# Mutations in a minibinder against dUTP diphosphatase

The starting design is a 79-residue minibinder modelled with its third strand paired against a strand of dUTP diphosphatase from the Parcubacteria group. All structures and binding outcomes here are computed, not measured.

Target: MRVRIKRIDKSLPLPEYKTGGAVAFDLSARISATILPKQVVFVPLNVALEPPDGYMVMLAARSSLHKKGLMLANGVGIIDRDFSGNEDEYHAALYNFTDEPVKVKQGERLVQGVFKKYDKAEWEEVEDLGNKTRGGFGSTGKN

Starting design: MKVRLIKSYEKDNTVYFIFKSEIKEVDMDDITEGFLAAYGLKDEKEFVKFLMSRGFIIYIQNDKKSKKGKVKVAMKKKQ

Predicted starting complex, target first:
């Protein structure tokens, strides 16, 4: 799949899939920064992307991110396909959950992106779905 | 001293600090030492407390290399 990409800092490499079986490409910090204790900050990831029609990018933490004392504050990033202008640089919302400052180095791989197919709903509102109630939310109901 | 604070200015939620640099490549530890000297702080723990008391959430070095013997550092406050 061909994807149009703009780097903000061309001295940093394009995102890579690290192995032949990798489903996600690594994204790197464009800046060096120190994130103070218990703060959420946006760290720029050096790219703006134009996914093909029907695809979006989801951002997720790399498996090692928590070892630095960081996590994604939003869990995963859901990036709208039309977030694809020249100034629409991708960012990671990083939460420092520790009581210590956490240092991020320029070029350090923090998060990963994956291209996902998506569908958009057209709502058909009904009063009755016509199905049995499955349950599962700890309801006291008897359906 | 590898870097010395020479001036600062504020724009929006960001304070920019300009350091005079005696070295070509300046890292975050060099910047920290420059701040400790400028504000009479004894260690990074005191520096972090100082920053947080002023409402800062992050500090950023955009360039590792000095330009004309200067390095700029940005510190952002919570919006």
């Amino acid at each position: 799949m061909r994807v149009r990409i703009k780097r903000i800092d061309k001295s940093l490499p394009l995102p890579e899939y690290k192995t032949g079986g990798a489903v996600a490409f690594d994204l790197s910090a464009r800046i060096s920064a120190t994130i103070l204790p218990k703060q959420v900050v946006f760290v720029p990831l050096n790219v703006a992307l134009e996914p093909p029609d029907g695809y979006m990018v989801m951002l997720a933490a790399r498996s090692s991110l928590h070892k630095k004392g960081l996590m994604l504050a939003n869990g995963v990033g859901i990036i709208d396909r039309d977030f694809s202008g020249n100034e629409d640089e991708y960012h990671a919302a990083l939460y420092n959950f520790t009581d210590e400052p956490v240092k991020v180095k320029q070029g350090e791989r923090l998060v990963q992106g994956v291209f996902k197919k998506y569908d958009k709903a057209e709502w058909e509102e009904v009063e009755d779905l016509g199905n049995k109630t499955r349950g599962g939310f700890g309801s006291t109901g008897k359906n | 001293m590898k870097v010395r604070l020479i001036k600062s200015y504020e724009k929006d939620n960001t304070v920019y600090f300009i350091f005079k640099s005696e070295i070509k490549e300046v890292d975050m530890d060099d910047i920290t030492e420059g701040f400790l000297a400028a504000y009479g702080l004894k260690d990074e723990k005191e520096f972090v407390k100082f920053l947080m008391s002023r409402g800062f959430i992050i500090y950023i070095q955009n360039d590792k290399k000095s330009k004309k013997g200067k390095v700029k550092v940005a510190m952002k406050k919570k919006q």

Binder Ile57, Tyr59 and Gln61 form backbone hydrogen bonds with target Leu36, Thr34 and Ser32, respectively. From the binder's second helix, Val48, Leu51 and Met52 cover a nonpolar patch formed by target Leu36, Pro37 and Pro101. Binder Asp29 and Glu44 form salt bridges with target Lys103. Each mutant is built on and compared with the template, the best design so far.

## M52L/I60R

The M52L/I60R mutant should bind far less avidly than the template. Binder Met52 rests on target Leu36 and Pro37, and binder Ile60 on target Ile31. The mutations shorten one side chain and charge the other, but the mutant has no reliable pose, and their effects cannot be separated.

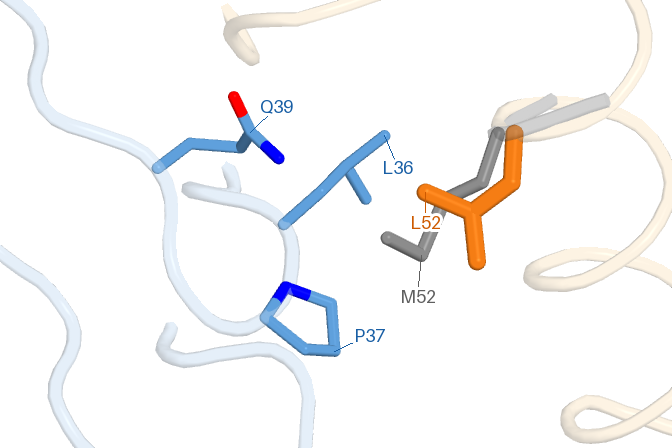
M52L overlaid on the template's pose near target Leu36, Pro37 and Gln39, with the old side chain gray, the new one orange and target residues blue. Throughout, dashed lines are the polar contacts of just the one model drawn; the discussion ignores those that don't recur across predictions.

## M52F

With M52F, predicted binding goes down. The model cannot place this mutant with confidence. Flexible methionine may fit against target Leu36 and Pro37 in a way that neither a rigid ring nor branched leucine can copy.

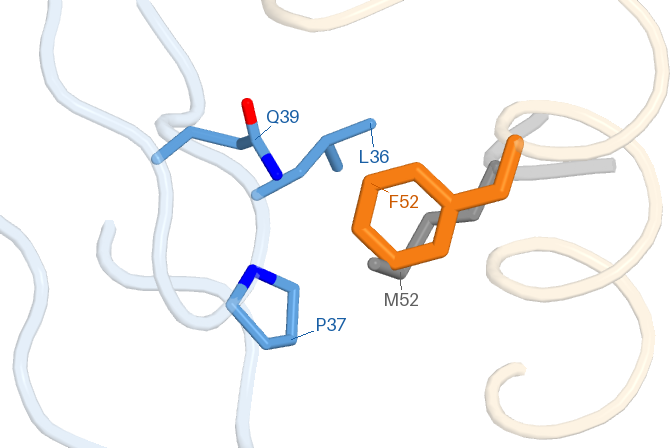
M52F beside target Leu36, Pro37 and Gln39.

## I57L

Computed affinity for I57L shows a steep decline. Binder Ile57 pairs with the backbone of target Leu36 and lies against target Gln39 and Val41, whereas the leucine mutant finds no convincing pose. The residues are isomers, so shape probably matters: isoleucine branches next to the backbone, which suits a strand.

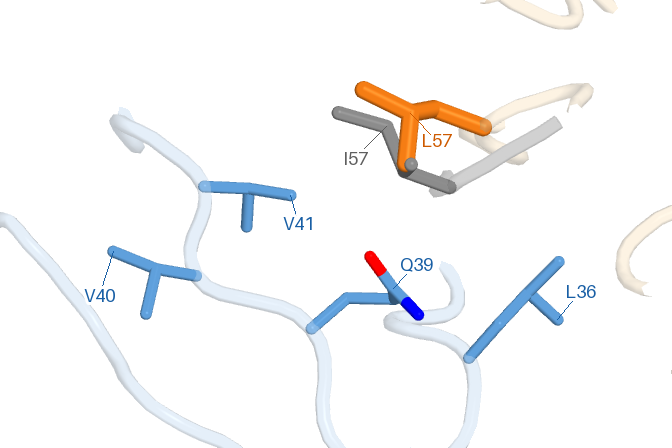
I57L overlaid on the template's pose near target Leu36, Gln39 and Val41.

## Y39F

The Y39F mutant is expected to bind more avidly and becomes the template. Removing this hydroxyl from the binder's first helix has no evident direct effect, since neither residue keeps contact with the target. Elsewhere, binder Asn62 gains a backbone hydrogen bond to target Gln106, while binder Tyr59 leaves target Leu36. The contacts do not clearly explain the gain.

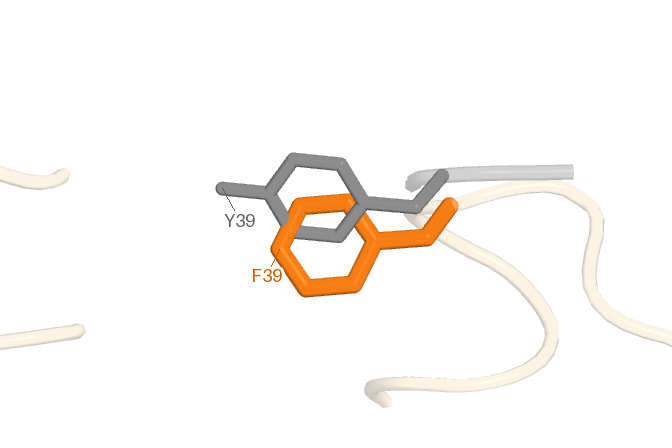
Y39F, with no target residue close enough to draw.

## E44K/L51K

For E44K/L51K, predicted binding drops sharply, and no dependable pose remains. Binder Glu44 touches target Pro101 and pairs with target Lys103, so lysine there could turn attraction into repulsion. Binder Lys51 puts a charge where leucine covered target Leu36. Either could be responsible.

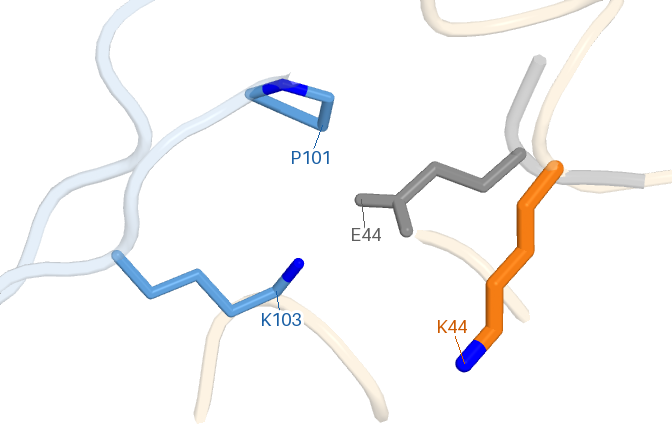
E44K overlaid on the template's pose near target Pro101 and Lys103.

## I58G/Q61I

Modelled affinity for I58G/Q61I improves, and both mutations enter the template. Binder Ile58 lies against target Ala33, Ile35 and Val41, while glycine only grazes target Thr34, Leu36 and Val41. Binder Ile61 retains the backbone bond to target Ser32 and adds packing there, although binder Asn62 loses its bond to target Gln106. Less bulk at 58 may let the strands settle together, or isoleucine may steady the strand at 61.

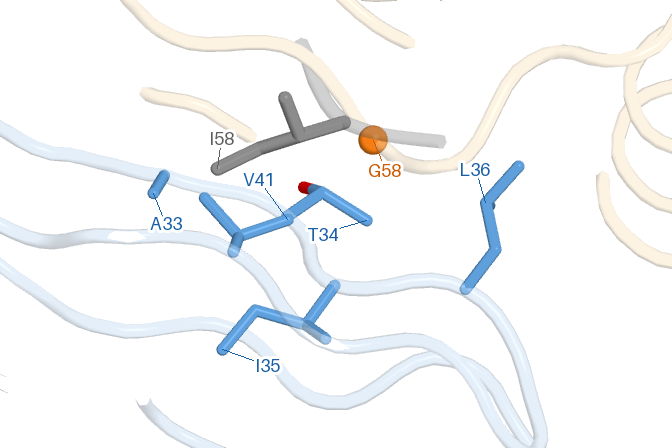
I58G beside target Ala33, Thr34, Ile35, Leu36 and Val41.

## I57W/Y59V

The I57W/Y59V mutant should bind much less avidly. Both binder positions belong to the strand pairing, opposite target Leu36 and Thr34, and the mutant's placement is uncertain. Tryptophan may crowd target Gln39 and Val41, or valine may cover Thr34 less well than tyrosine does.

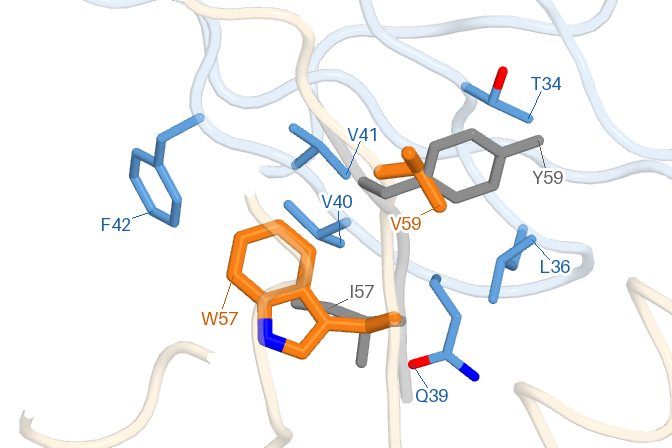
I57W/Y59V beside target Thr34, Leu36, Gln39 and Val41.

## M28I

With M28I, predicted binding stays put, so the template stands. In the binder's first helix, isoleucine keeps methionine's contacts with target Ser32, Ala33 and Lys103 but loses Thr34. Binder Asp27 gains a salt bridge to target Lys105, and binder Thr32 and Tyr59 gain hydrogen bonds to target Lys103 and Thr34, respectively. These added contacts bring no net benefit.

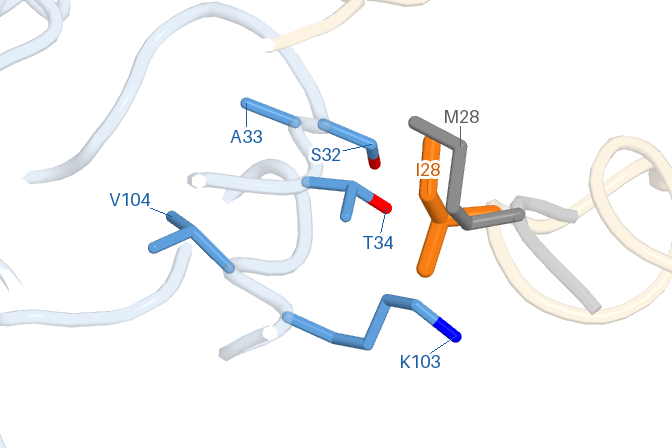
M28I beside target Ser32, Ala33, Thr34 and Lys103.

## G58Y

Computed affinity declines with G58Y. Unlike glycine, the binder's new tyrosine presses against target Val41, but neighboring binder Ile57 loses its own contact with that residue. The ring seems to displace more useful packing, consistent with limited room at 58.

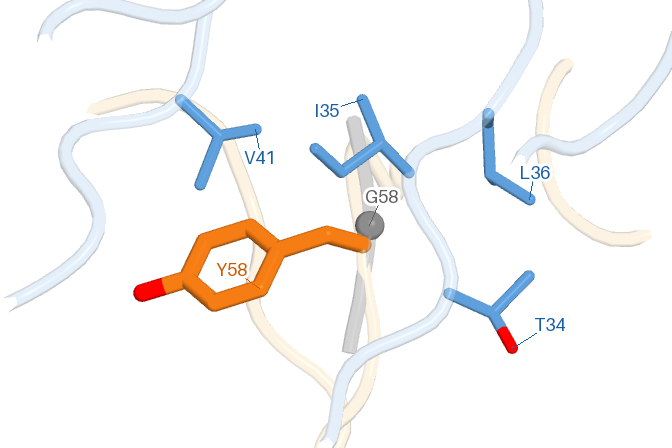
G58Y beside target Thr34, Ile35, Leu36 and Val41.

## I60V

The I60V mutant should bind about as well as the template and is not adopted. Binder Val60 reaches target Ile31 and Ala33 just as isoleucine does, so the extra carbon appears dispensable.

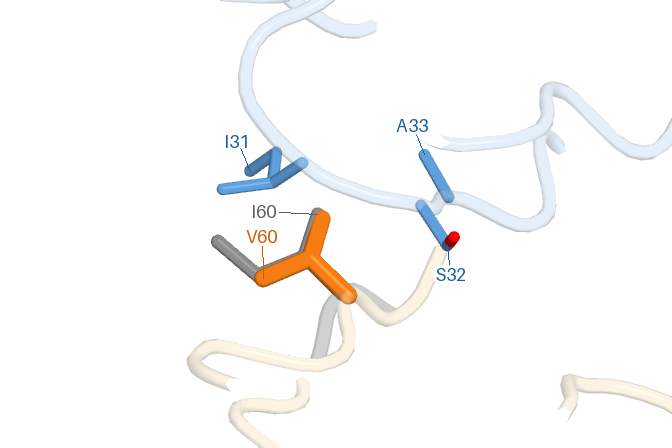
I60V beside target Ile31, Ser32 and Ala33.

## D29A

For D29A, predicted binding holds level, and the template keeps aspartate. Alanine gives up the salt bridge to target Lys103, and binder Glu44 loses its touch on target Pro101. Glu44 still pairs with Lys103, which may make a second acidic partner redundant.

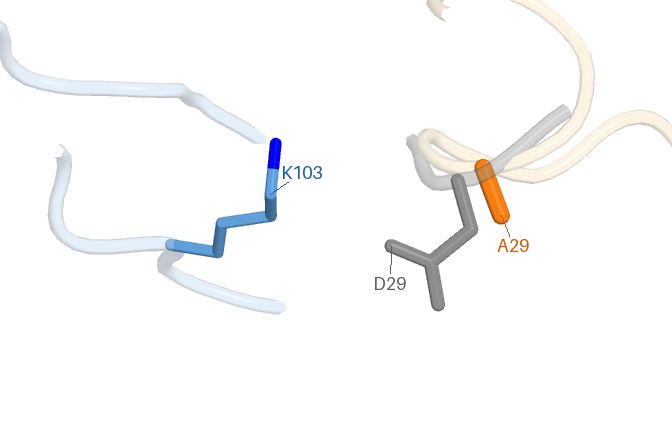
D29A beside target Lys103.

## M28I/I60R

Modelled affinity rises with M28I/I60R, which becomes the template. Binder Ile28 again loses target Thr34, and the hydrogen bonds from binder Thr32 and Tyr59 reappear. Binder Arg60 preserves the packing on target Ile31 and Ala33, plausibly through its hydrocarbon stem, and binder Asn62 now meets Ile31 too.

M28I alone is neutral on the same template, so the gain seems to need arginine, alone or in combination. This also makes M52L the likelier cause of the M52L/I60R loss, although the backgrounds differ.

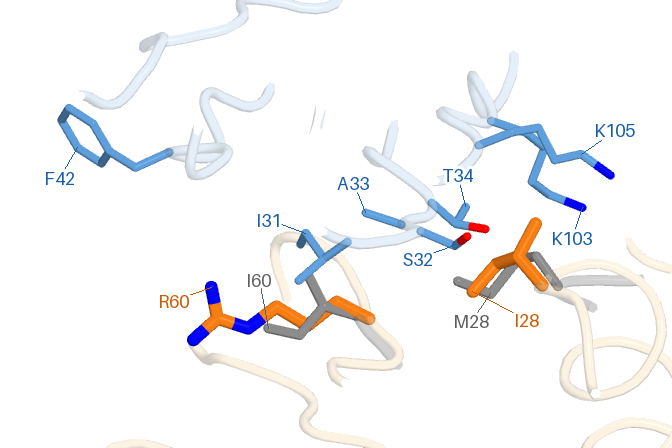
M28I/I60R beside target Ile31, Ser32, Ala33, Thr34, Lys103 and Lys105.

## L51Y/F56L

The L51Y/F56L mutant is expected to bind far less avidly. Binder Leu51 sits on target Leu36, while binder Phe56, in a loop, only brushes target Leu36 and Gln39. The mutant has no trustworthy pose. Tyrosine may be too large for the patch, or phenylalanine may be needed to support the binder's fold.

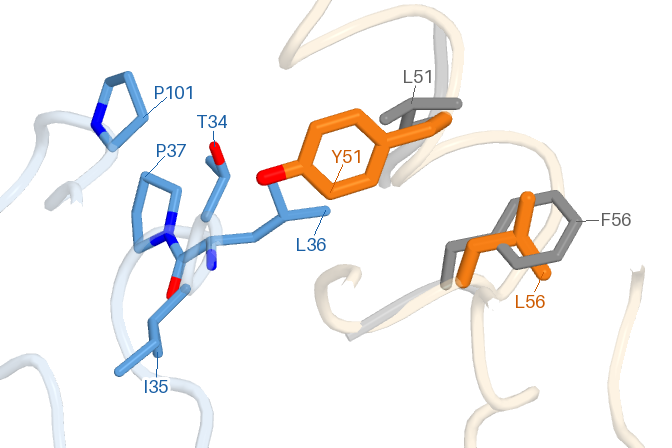
L51Y/F56L overlaid on the template's pose near target Thr34, Leu36, Pro37 and Pro101.

## G58A/R60S

With G58A/R60S, predicted binding is essentially unchanged, and neither mutation is kept. Binder Ala58 reaches target Val41, which glycine misses. Binder Ser60 keeps target Ala33 but loses Ile31, and binder Asn62 regains its backbone bond to target Gln106. Both substitutions may be tolerated, or their effects may cancel.

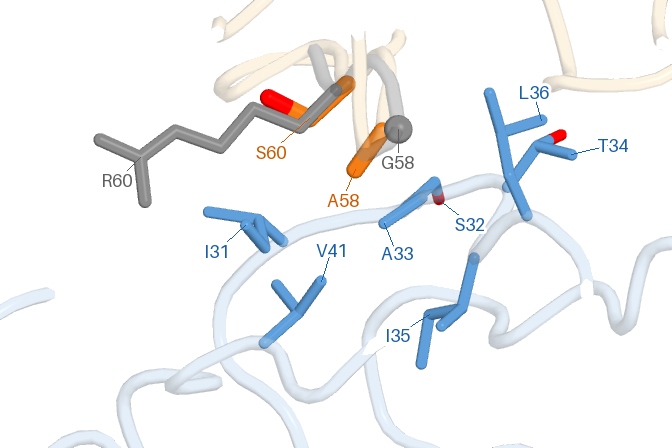
G58A/R60S beside target Ile31, Ala33, Thr34, Leu36 and Val41.

## E44D/I57A

Computed affinity for E44D/I57A falls steeply. Shorter than glutamate, binder Asp44 loses the salt bridge to target Lys103 and the contact with target Pro101. Binder Ala57 keeps its backbone bond and target Gln39 but misses Val41. Binder Thr32 and Asn62 also lose contacts, and a new one between binder Lys78 and target Gln39 does not compensate. Lost reach at either position could explain the drop.

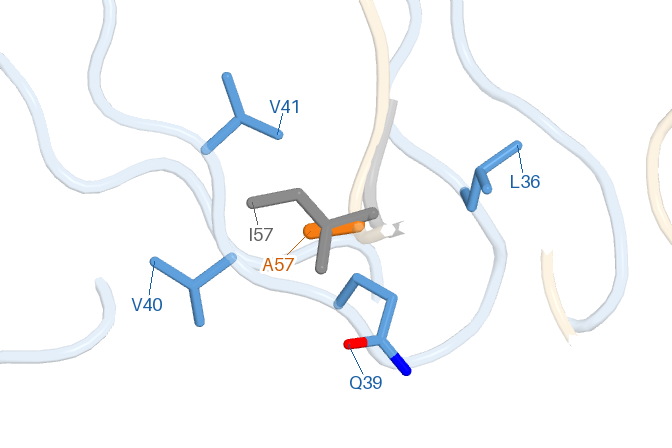
I57A beside target Leu36, Gln39 and Val41.

## F56W/I57L

The F56W/I57L mutant should bind much less avidly. Binder Trp56 stays as marginal to the interface as phenylalanine. Binder Leu57 retains the backbone bond to target Leu36 and contact with Gln39 but loses Val41, while binder Asn62 leaves target Ile31. Tryptophan's share is unknown, but the earlier loss with I57L alone implicates leucine.

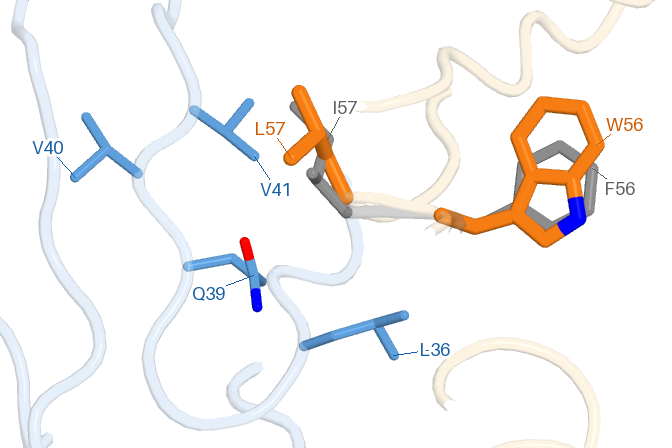
F56W/I57L beside target Leu36, Gln39 and Val41.

## The best design and what the target favors

The best design carries M28I/Y39F/I58G/I60R/Q61I. It has a confidently modelled interface and is predicted to bind far better than the start.

Final design: MKVRLIKSYEKDNTVYFIFKSEIKEVDIDDITEGFLAAFGLKDEKEFVKFLMSRGFIGYRINDKKSKKGKVKVAMKKKQ

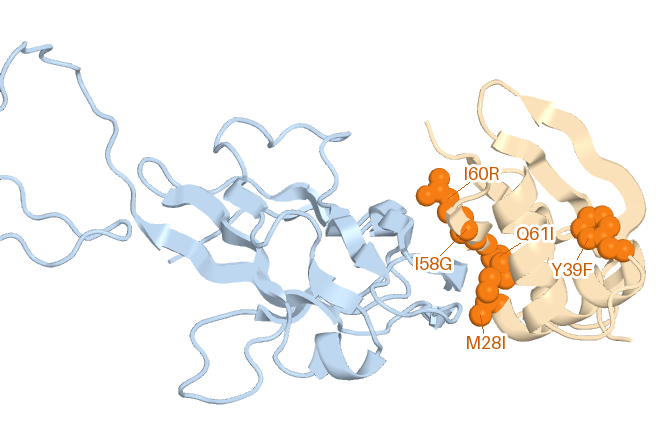
The final complex, with the target pale blue, the binder pale orange and side chains that differ from the start as orange spheres.

The predictions favor a binder strand whose positions 57, 59 and 61 pair with the backbone of target Leu36, Thr34 and Ser32. Isoleucine at 57 is the clearest preference, apparently because it reaches target Val41, and every mutant replacing it fares far worse. The best design has glycine at 58, tyrosine at 59 and isoleucine at 61. A small residue seems to suit 58, where tyrosine is best avoided. Position 60 accepts varied side chains, with arginine favored alongside Ile28.

Over target Leu36, Pro37 and Pro101, the predictions favor flexible or aliphatic nonpolar side chains: binder Val48, Leu51 and Met52. Mutants with a ring at 51 or 52, or a charge at 51, all rank lower. Binder Glu44 appears to supply the charge and length that target Lys103 needs, though it is only changed in double mutants, whereas Asp29 is expendable. Away from the interface, binder position 39 favors phenylalanine over tyrosine.